# Edits to an antibody Fv against a peptidase S24/S26A/S26B/S26C domain-containing protein

The starting design is an antibody Fv whose heavy-chain loops lie across strands and loops of a peptidase S24/S26A/S26B/S26C domain-containing protein, with the light chain touching loops alongside. All structures and binding outcomes here are computed predictions, not measurements.

Target sequence: MQNAIAINQPIKTSQMLFGSDNINDFGNRVQSCRMEGDSMQPTIEPCEVVAFVDCGGRALTSGIYVYTMDAFGRPCLFIKRIEPLADGSLKIISDNHHYETFTLNTDELKDIKIHGRVVASLAVRRFV

Starting design: VH: QVQLVQSGAEVKKPGASVKVSCKASGYTFTNFRMHWVRQAPGQGLEWMGYIWPWDGETKYAQNFQDRVTMTRDTSISTAYMELSRLRSDDTAVYYCARGKVRFKPIQGFHYWGQGTTVTVSS VL: DIVMSQSPSSLSASVGDRVTITCKSSQSLLVSYDGINLLAWYQQKPGKSPKLLIYWASTLESGVPDRFSGSGSGTDFTLTISSLQPEDFATYYCQQYKDDPTFGQGTKLEIK

Predicted complex (target, then binder):
């Protein structure tokens, strides 16, 4: 029963990125998305795949996070460096200095969905 | 509705300091960096640095690094620029300036204060 | 520092004329995945603050008349006013913001 599940499952992103040694088992919780745009250069290049883990929907510590928020009249996915502030606001930092650092206040945070904390990125080179 | 209103003209002697204020209204003061730019008579524009109002983090242009101090008071939405050890070539109009965008690459300075004339003479 | 050079330093023209002003940078201003040039153009009238006209080299700021246009990429940029109006007589500055901002020396546009 357990062998059939393990044998038939595809290789998970955590196994691809971290292997089986020296890493916590995030296999069932690691999600991925593609970096679109250049706002996190040089830390995350465009078209890299980022791996992220559940963070309880909150940015409690400084780090890189994946979130969605309505922007430009539609829901948009963002990958940004976030610093939580004492009043509950979030400081949003693009590692690319051609983008402004700004805050999202507590009213704006009501409509944000934080999907996870980024733990790794992978450069993708396509041959097809 | 965004307004940046600066303090009035100053006349100073060489060696003194000047502190210019820039009061912001019409937006959340802590959401955007405030830049300072000066213009000597008959000359072009020269960027001096910025302050991030939320935490007071600054970056100064190299030419001003050892003489400029930028501060802010978030309770009254006001940024300050202080220039010390004034020389006659510091005579200029001093502007505060702000960009407009949060989710796109920087576009430049959309909003400017009215300018503060600082005259340094013996 | 990225050095910005404008030409000409001054220019005389008549209402209705087509005018071009050039700006050159010491380094390429073409950045980003999206091919954006980090260059702005400003207009400044005597005793007034600068006014943003064009950003990203060719995008017109809201409320700016469409007789203003910007072109160029990399290190060479042009501001064009297609048919001068009386209110267009001013000094014009280019500005890069790829690094710490620097401005061109300015081009004074005067009525002939």
């Amino acid at each position: 029963m357990q062998n059939a599940i393990a044998i038939n499952q595809p290789i998970k992103t955590s196994q691809m990125l971290f292997g089986s040694d020296n890493i916590n088992d995030f296999g069932n919780r690691v999600q991925s998305c593609r970096m679109e745009g250049d706002s996190m250069q040089p830390t995350i290049e465009p078209c890299e795949v980022v791996a992220f883990v559940d963070c309880g929907g909150r940015a409690l510590t400084s780090g890189i996070y994946v979130y969605t928020m309505d922007a430009f009249g539609r829901p948009c996915l963002f990958i940004k460096r976030i610093e939580p502030l004492a009043d509950g606001s979030l400081k949003i930092i693009s590692d690319n200095h051609h983008y402004e650092t700004f805050t999202l206040n507590t009213d704006e945070l009501k409509d944000i969905k934080i999907h996870g904390r980024v733990v790794a990125s992978l450069a993708v080179r396509r041959f097809v | 509705q965004v307004q940046l209103v600066q303090s009035g003209a100053e006349v100073k002697k060489p060696g003194a300091s000047v502190k210019v204020s820039c009061k912001a209204s019409g937006y959340t003061f802590t959401n955007f960096r405030m830049h300072w730019v000066r213009q000597a008579p008959g000359q072009g524009l020269e960027w001096m640095g910025y302050i991030w109002p939320w935490d007071g983090e600054t970056k100064y242009a190299q030419n001003f690094q050892d003489r400029v101090t930028m501060t802010r008071d978030t309770s009254i939405s006001t940024a300050y620029m202080e220039l010390s050890r004034l020389r006659s070539d510091d005579t200029a109009v001093y502007y505060c300036a702000r960009g407009k965008v949060r989710f796109k690459p920087i576009q430049g300075f959309h909003y400017w204060g009215q300018g503060t004339t600082v005259t340094v003479s013996s | 520092d990225i050095v910005m050079s404008q030409s000409p330093s001054s220019l005389s023209a008549s209402v209705g004329d087509r005018v071009t002003i050039t700006c050159k940078s010491s380094q390429s201003l073409l950045v980003s995945y999206d091919g954006i040039n980090l260059l702005a153009w400003y207009q400044q009238k005597p005793g007034k603050s600068p006014k943003l006209l064009i950003y990203w080299a060719s995008t017109l700021e809201s409320g700016v008349p469409d007789r203003f246009s910007g072109s160029g990429s990399g290190t060479d940029f042009t501001l064009t006013i297609s048919s001068l109006q009386p209110e267009d007589f001013a000094t014009y500055y280019c500005q890069q913001y790829k690094d710490d901002p620097t401005f061109g020396q300015g081009t004074k546009l005067e009525i002939k």

Numbering is sequential along each chain. Heavy-chain CDR-H1 and CDR-H2 meet target Lys91 and the stretch from Glu100 to Thr103. CDR-H3 reaches from an aromatic patch (target Phe72, Phe78 and Phe102) to target His98, which the light chain also touches.

## Heavy-chain K104F

Heavy-chain Lys104, in CDR-H3, rests against target Phe72. Owing to K104F, the complex is predicted to weaken. The candidate cannot be placed reliably, so contacts do not explain why pairing two aromatic rings fails to help.

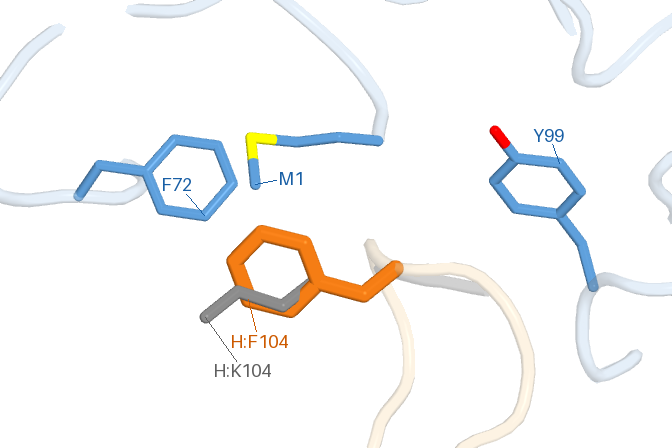
Heavy-chain K104F with target Phe72 and Tyr99, the old side chain in gray, the new in orange and target residues in blue. These views use one predicted model apiece and draw its polar contacts as dashes; only those that persist from model to model count as bonds in the text.

## Heavy-chain R102M and light-chain L38S

Heavy-chain Arg102, in CDR-H3, lies against target Phe102, hydrogen-bonds to the Thr103 backbone and forms a salt bridge with Glu108. Light-chain Leu38, in CDR-L1, touches target His98. Together, R102M and L38S are expected to weaken binding greatly. No dependable pose emerges, and either the lost charge or the smaller light-chain side chain could be responsible.

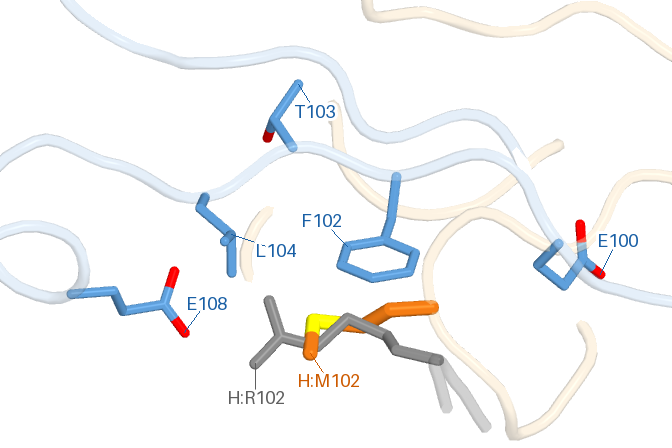
Heavy-chain R102M, laid onto the earlier design's pose, with target Phe102, Thr103 and Glu108.

## Heavy-chain R102Q

This candidate changes only the arginine that pairs with target Glu108. Bearing R102Q, the binder is predicted to bind less strongly. Its placement is uncertain, but glutamine, although polar, is shorter and neutral and probably cannot compensate for the salt bridge.

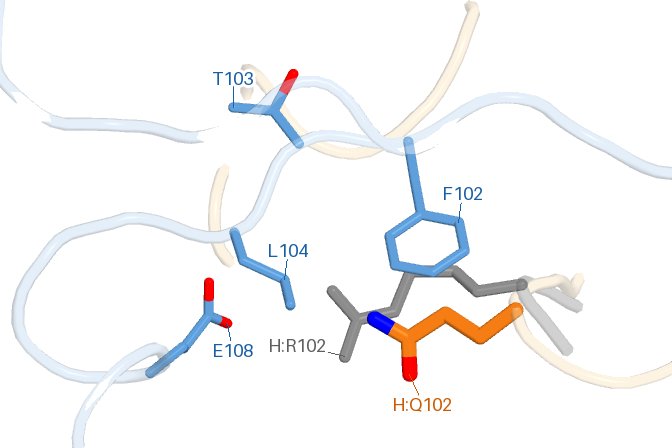
Heavy-chain R102Q with target Phe102, Thr103 and Glu108.

## Heavy-chain R33E and W52D

Heavy-chain Arg33, in CDR-H1, forms a salt bridge with target Glu100, while heavy-chain Trp52, in CDR-H2, covers target Lys91 and Thr101 through Thr103. Introducing R33E and W52D sharply decreases predicted affinity. The new contacts are unresolved. Repulsion from target Glu100 is plausible, but the two edits cannot be separated.

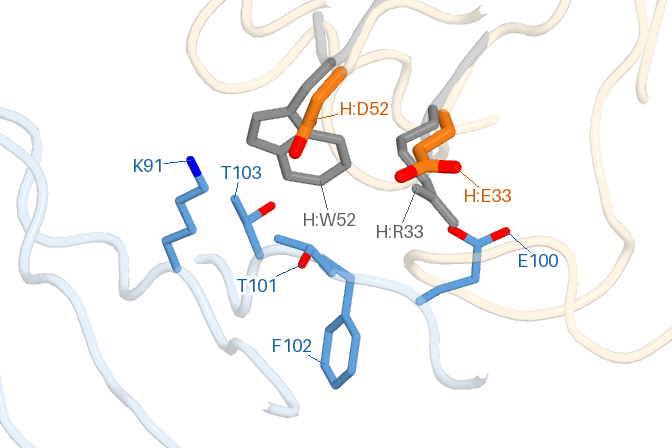
Heavy-chain R33E and W52D, laid onto the earlier design's pose, with target Lys91 and Glu100 through Thr103.

## Heavy-chain P105K

Heavy-chain Pro105, in CDR-H3, touches target Tyr99. The predicted effect of P105K, judged against the running best (still the starting design), is an improvement. The lysine forms a salt bridge with target Asp38, lies along His98 and Tyr99, and hydrogen-bonds to Tyr99. A long aliphatic stem with a charged tip appears to suit these rings and the neighbouring acid. P105K is carried forward.

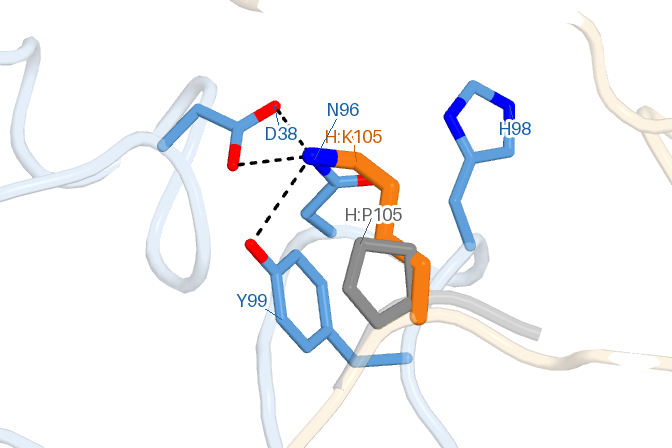
Heavy-chain P105K with target Asp38, His98 and Tyr99.

## Heavy-chain W54H and light-chain V31H

Heavy-chain Trp54, in CDR-H2, rests on target Leu85 and Asp87, while light-chain Val31, in CDR-L1, only grazes target Asp38 and His98. Owing to W54H and V31H together, the modelled complex weakens considerably. Without a trustworthy pose, the loss cannot be traced to either histidine.

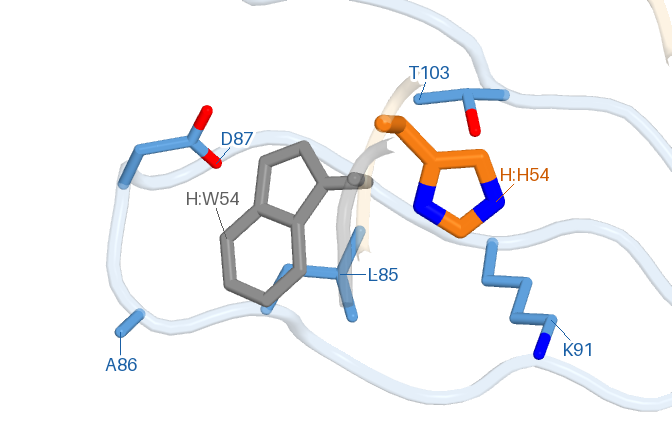
Heavy-chain W54H with target Leu85, Ala86 and Asp87.

## Heavy-chain T30S and W52N

Heavy-chain Thr30, in CDR-H1, hydrogen-bonds through its backbone to target Thr103, at the strand surface covered by heavy-chain Trp52. T30S with W52N is expected to weaken binding substantially. The pose is uncertain. Asparagine may give up the tryptophan's packing for little in return, though T30S could also contribute.

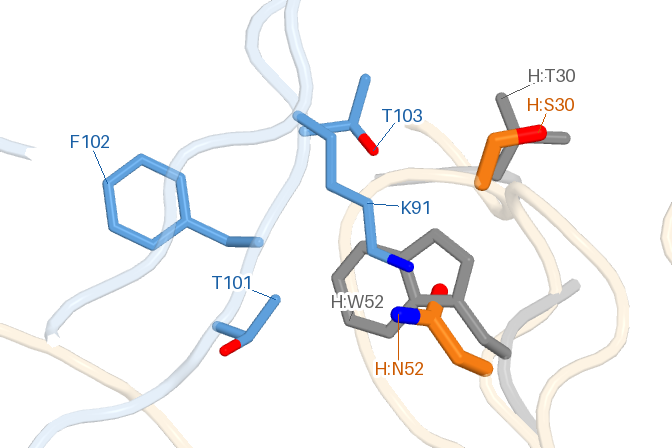
Heavy-chain T30S and W52N, laid onto the earlier design's pose, with target Lys91 and Thr101 through Thr103.

## Heavy-chain W52D and light-chain K98Y

Heavy-chain Trp52 lies against target Lys91 and the adjacent strand surface. Light-chain Lys98, in CDR-L3, touches target His98 and makes backbone hydrogen bonds to target His97 and His98. Bearing W52D and K98Y, the binder is predicted to bind more strongly, and both edits join the running best.

Heavy-chain Asp52 forms a salt bridge with target Lys91, while light-chain Tyr98 keeps the contacts with target His98 but not His97. Elsewhere, heavy-chain Arg33 and Phe103 gain packing with target Thr101 and Leu104 respectively, and heavy-chain His35 hydrogen-bonds to target Glu100. Charge pairing may repay the loss of the large ring, although neither edit is isolated. The result also casts suspicion on R33E in the earlier pairing with W52D, albeit in a different background.

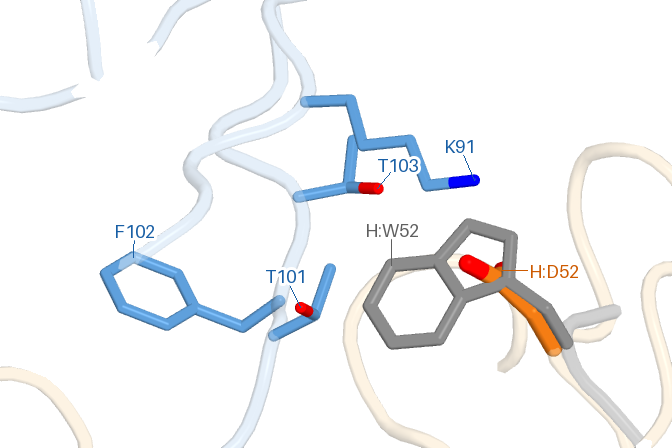
Heavy-chain W52D with target Lys91 and Thr101 through Thr103.

## Heavy-chain N31M and K105P

Heavy-chain Asn31, in CDR-H1, shares a backbone hydrogen bond with target Thr103 and also bonds to Glu108. Heavy-chain Lys105 engages target Asp38, His98 and Tyr99. Introducing N31M and K105P greatly decreases predicted affinity. Methionine keeps the backbone bond but merely touches target Glu108, and proline retains only packing against target Tyr99. Polar contacts lost at both positions probably share the cost.

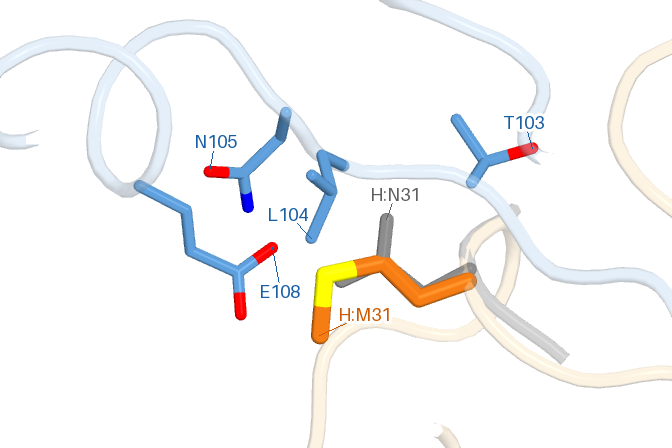
Heavy-chain N31M with target Thr103 and Glu108.

## Heavy-chain H35T

Heavy-chain His35, in CDR-H1, hydrogen-bonds to target Glu100. The computed effect of H35T, judged against the running best, is a large reduction in binding. No reliable arrangement is obtained, but threonine may be too short to reach the carboxylate.

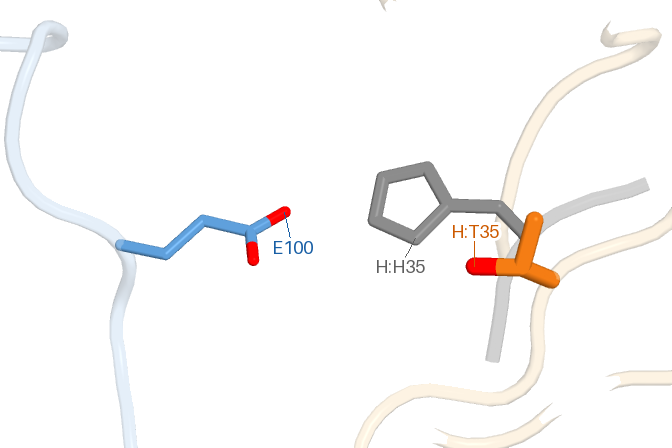
Heavy-chain H35T with target Glu100.

## Heavy-chain W54H

In the running best, heavy-chain Trp54 touches target Leu85, Ala86 and Asp87 and hydrogen-bonds to Asp87. Owing to W54H alone, the complex is predicted to strengthen. Histidine keeps that bond and the Leu85 contact while settling against target Ser89 and Thr103. Heavy-chain Asp55 gains packing with target Lys91, although heavy-chain Arg33 and Phe103 lose their recently gained packing.

The smaller ring seems to fit these strands better, and W54H is carried forward. Its earlier poor showing may reflect light-chain V31H or the different background, which still held heavy-chain Trp52.

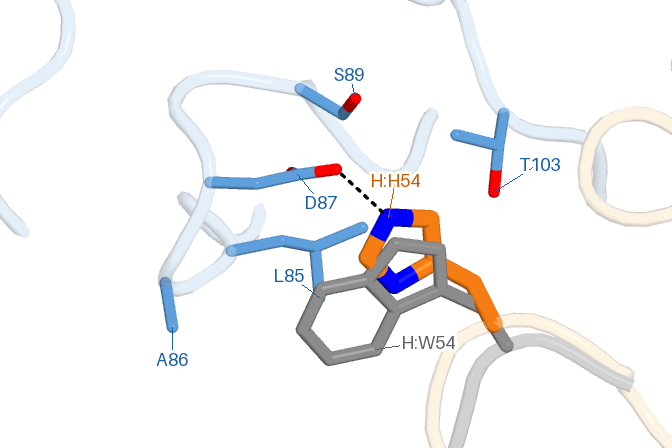
Heavy-chain W54H with target Leu85, Asp87, Ser89 and Thr103.

## Heavy-chain R102I

Heavy-chain Arg102 still engages target Phe102, Thr103 and Glu108. R102I is expected to weaken binding. Isoleucine keeps the packing against target Phe102 but loses the hydrogen bond and salt bridge. As with glutamine, and possibly methionine, the missing guanidinium group is the likely cause.

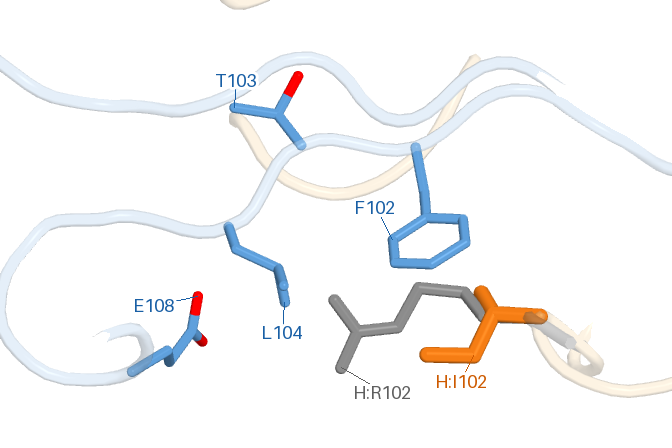
Heavy-chain R102I with target Phe102, Thr103 and Glu108.

## Heavy-chain K105Y

Heavy-chain Lys105 runs along target His98 and Tyr99 to reach Asp38. Bearing K105Y, the binder is predicted to bind far less strongly. Its pose is unresolved, but tyrosine, like proline, cannot supply the salt bridge, and its bulk may crowd the site.

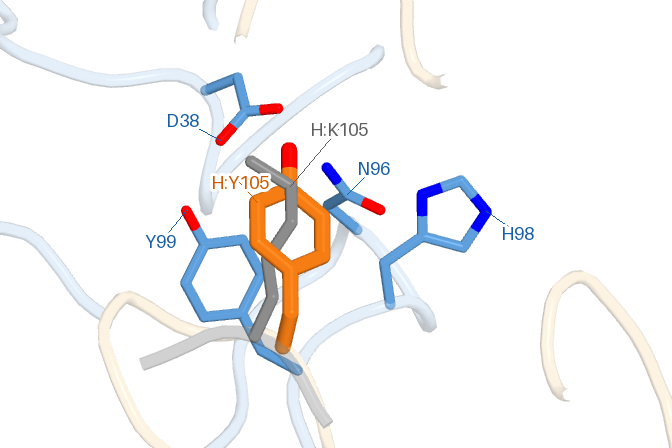
Heavy-chain K105Y, laid onto the earlier design's pose, with target Asp38, His98 and Tyr99.

## Heavy-chain I106P

Heavy-chain Ile106, in CDR-H3, lies against target His98, Tyr99 and Glu100 and shares a backbone hydrogen bond with His98. Introducing I106P markedly decreases predicted affinity. Proline retains only packing against target His98. The backbone bond from heavy-chain Asn31 to target Thr103 also disappears, as does the salt bridge from heavy-chain Asp52 to target Lys91. Proline's constrained backbone, which lacks an amide hydrogen, probably disturbs how the whole Fv sits.

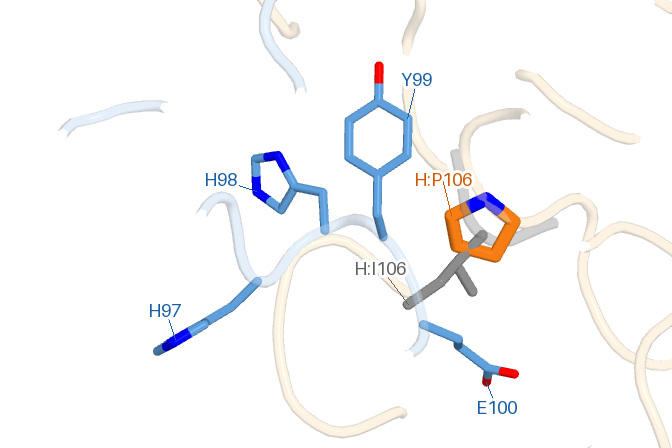
Heavy-chain I106P with target His98, Tyr99 and Glu100.

## The best design and what the target favors

The best design carries heavy-chain W52D, W54H and P105K with light-chain K98Y. It is predicted to bind far better than the starting design, and its interface is modelled with confidence.

Final design: VH: QVQLVQSGAEVKKPGASVKVSCKASGYTFTNFRMHWVRQAPGQGLEWMGYIDPHDGETKYAQNFQDRVTMTRDTSISTAYMELSRLRSDDTAVYYCARGKVRFKKIQGFHYWGQGTTVTVSS VL: DIVMSQSPSSLSASVGDRVTITCKSSQSLLVSYDGINLLAWYQQKPGKSPKLLIYWASTLESGVPDRFSGSGSGTDFTLTISSLQPEDFATYYCQQYYDDPTFGQGTKLEIK

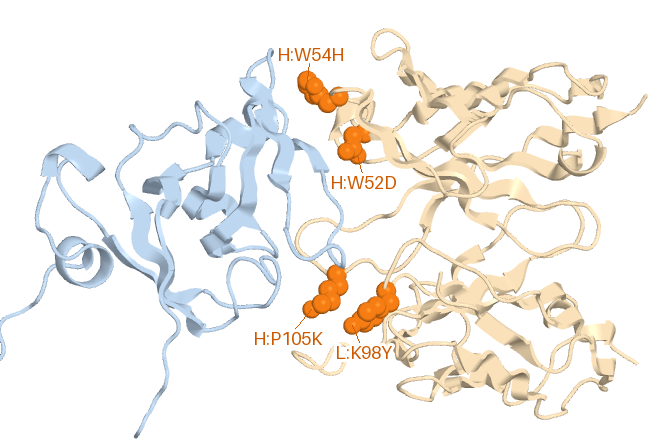
The whole final complex, with the target pale blue, the binder pale orange and side chains that differ from the start as orange spheres.

The predictions favor a binder that answers the target's charges. On the heavy chain, this means long cationic side chains at 102 and 105, facing target Glu108 and Asp38, and acidic ones at 52, 55 and 57 around target Lys91. Heavy-chain Arg33 and His35 attend to target Glu100, while a compact hydrogen-bonding ring at heavy-chain 54 suits target Leu85 and Asp87.

Packing and backbone bonds complete the modelled interface. Heavy-chain Phe103 occupies the aromatic patch, light-chain Leu38 and Tyr98 rest against target His98, and heavy-chain Asn31 and Ile106 pair with the target backbone. The predictions disfavor uncharged replacements at heavy-chain 102 or 105, phenylalanine at 104, threonine at 35 and proline at 106. An acid at heavy-chain 33 is also suspect, though that evidence comes only from a paired edit.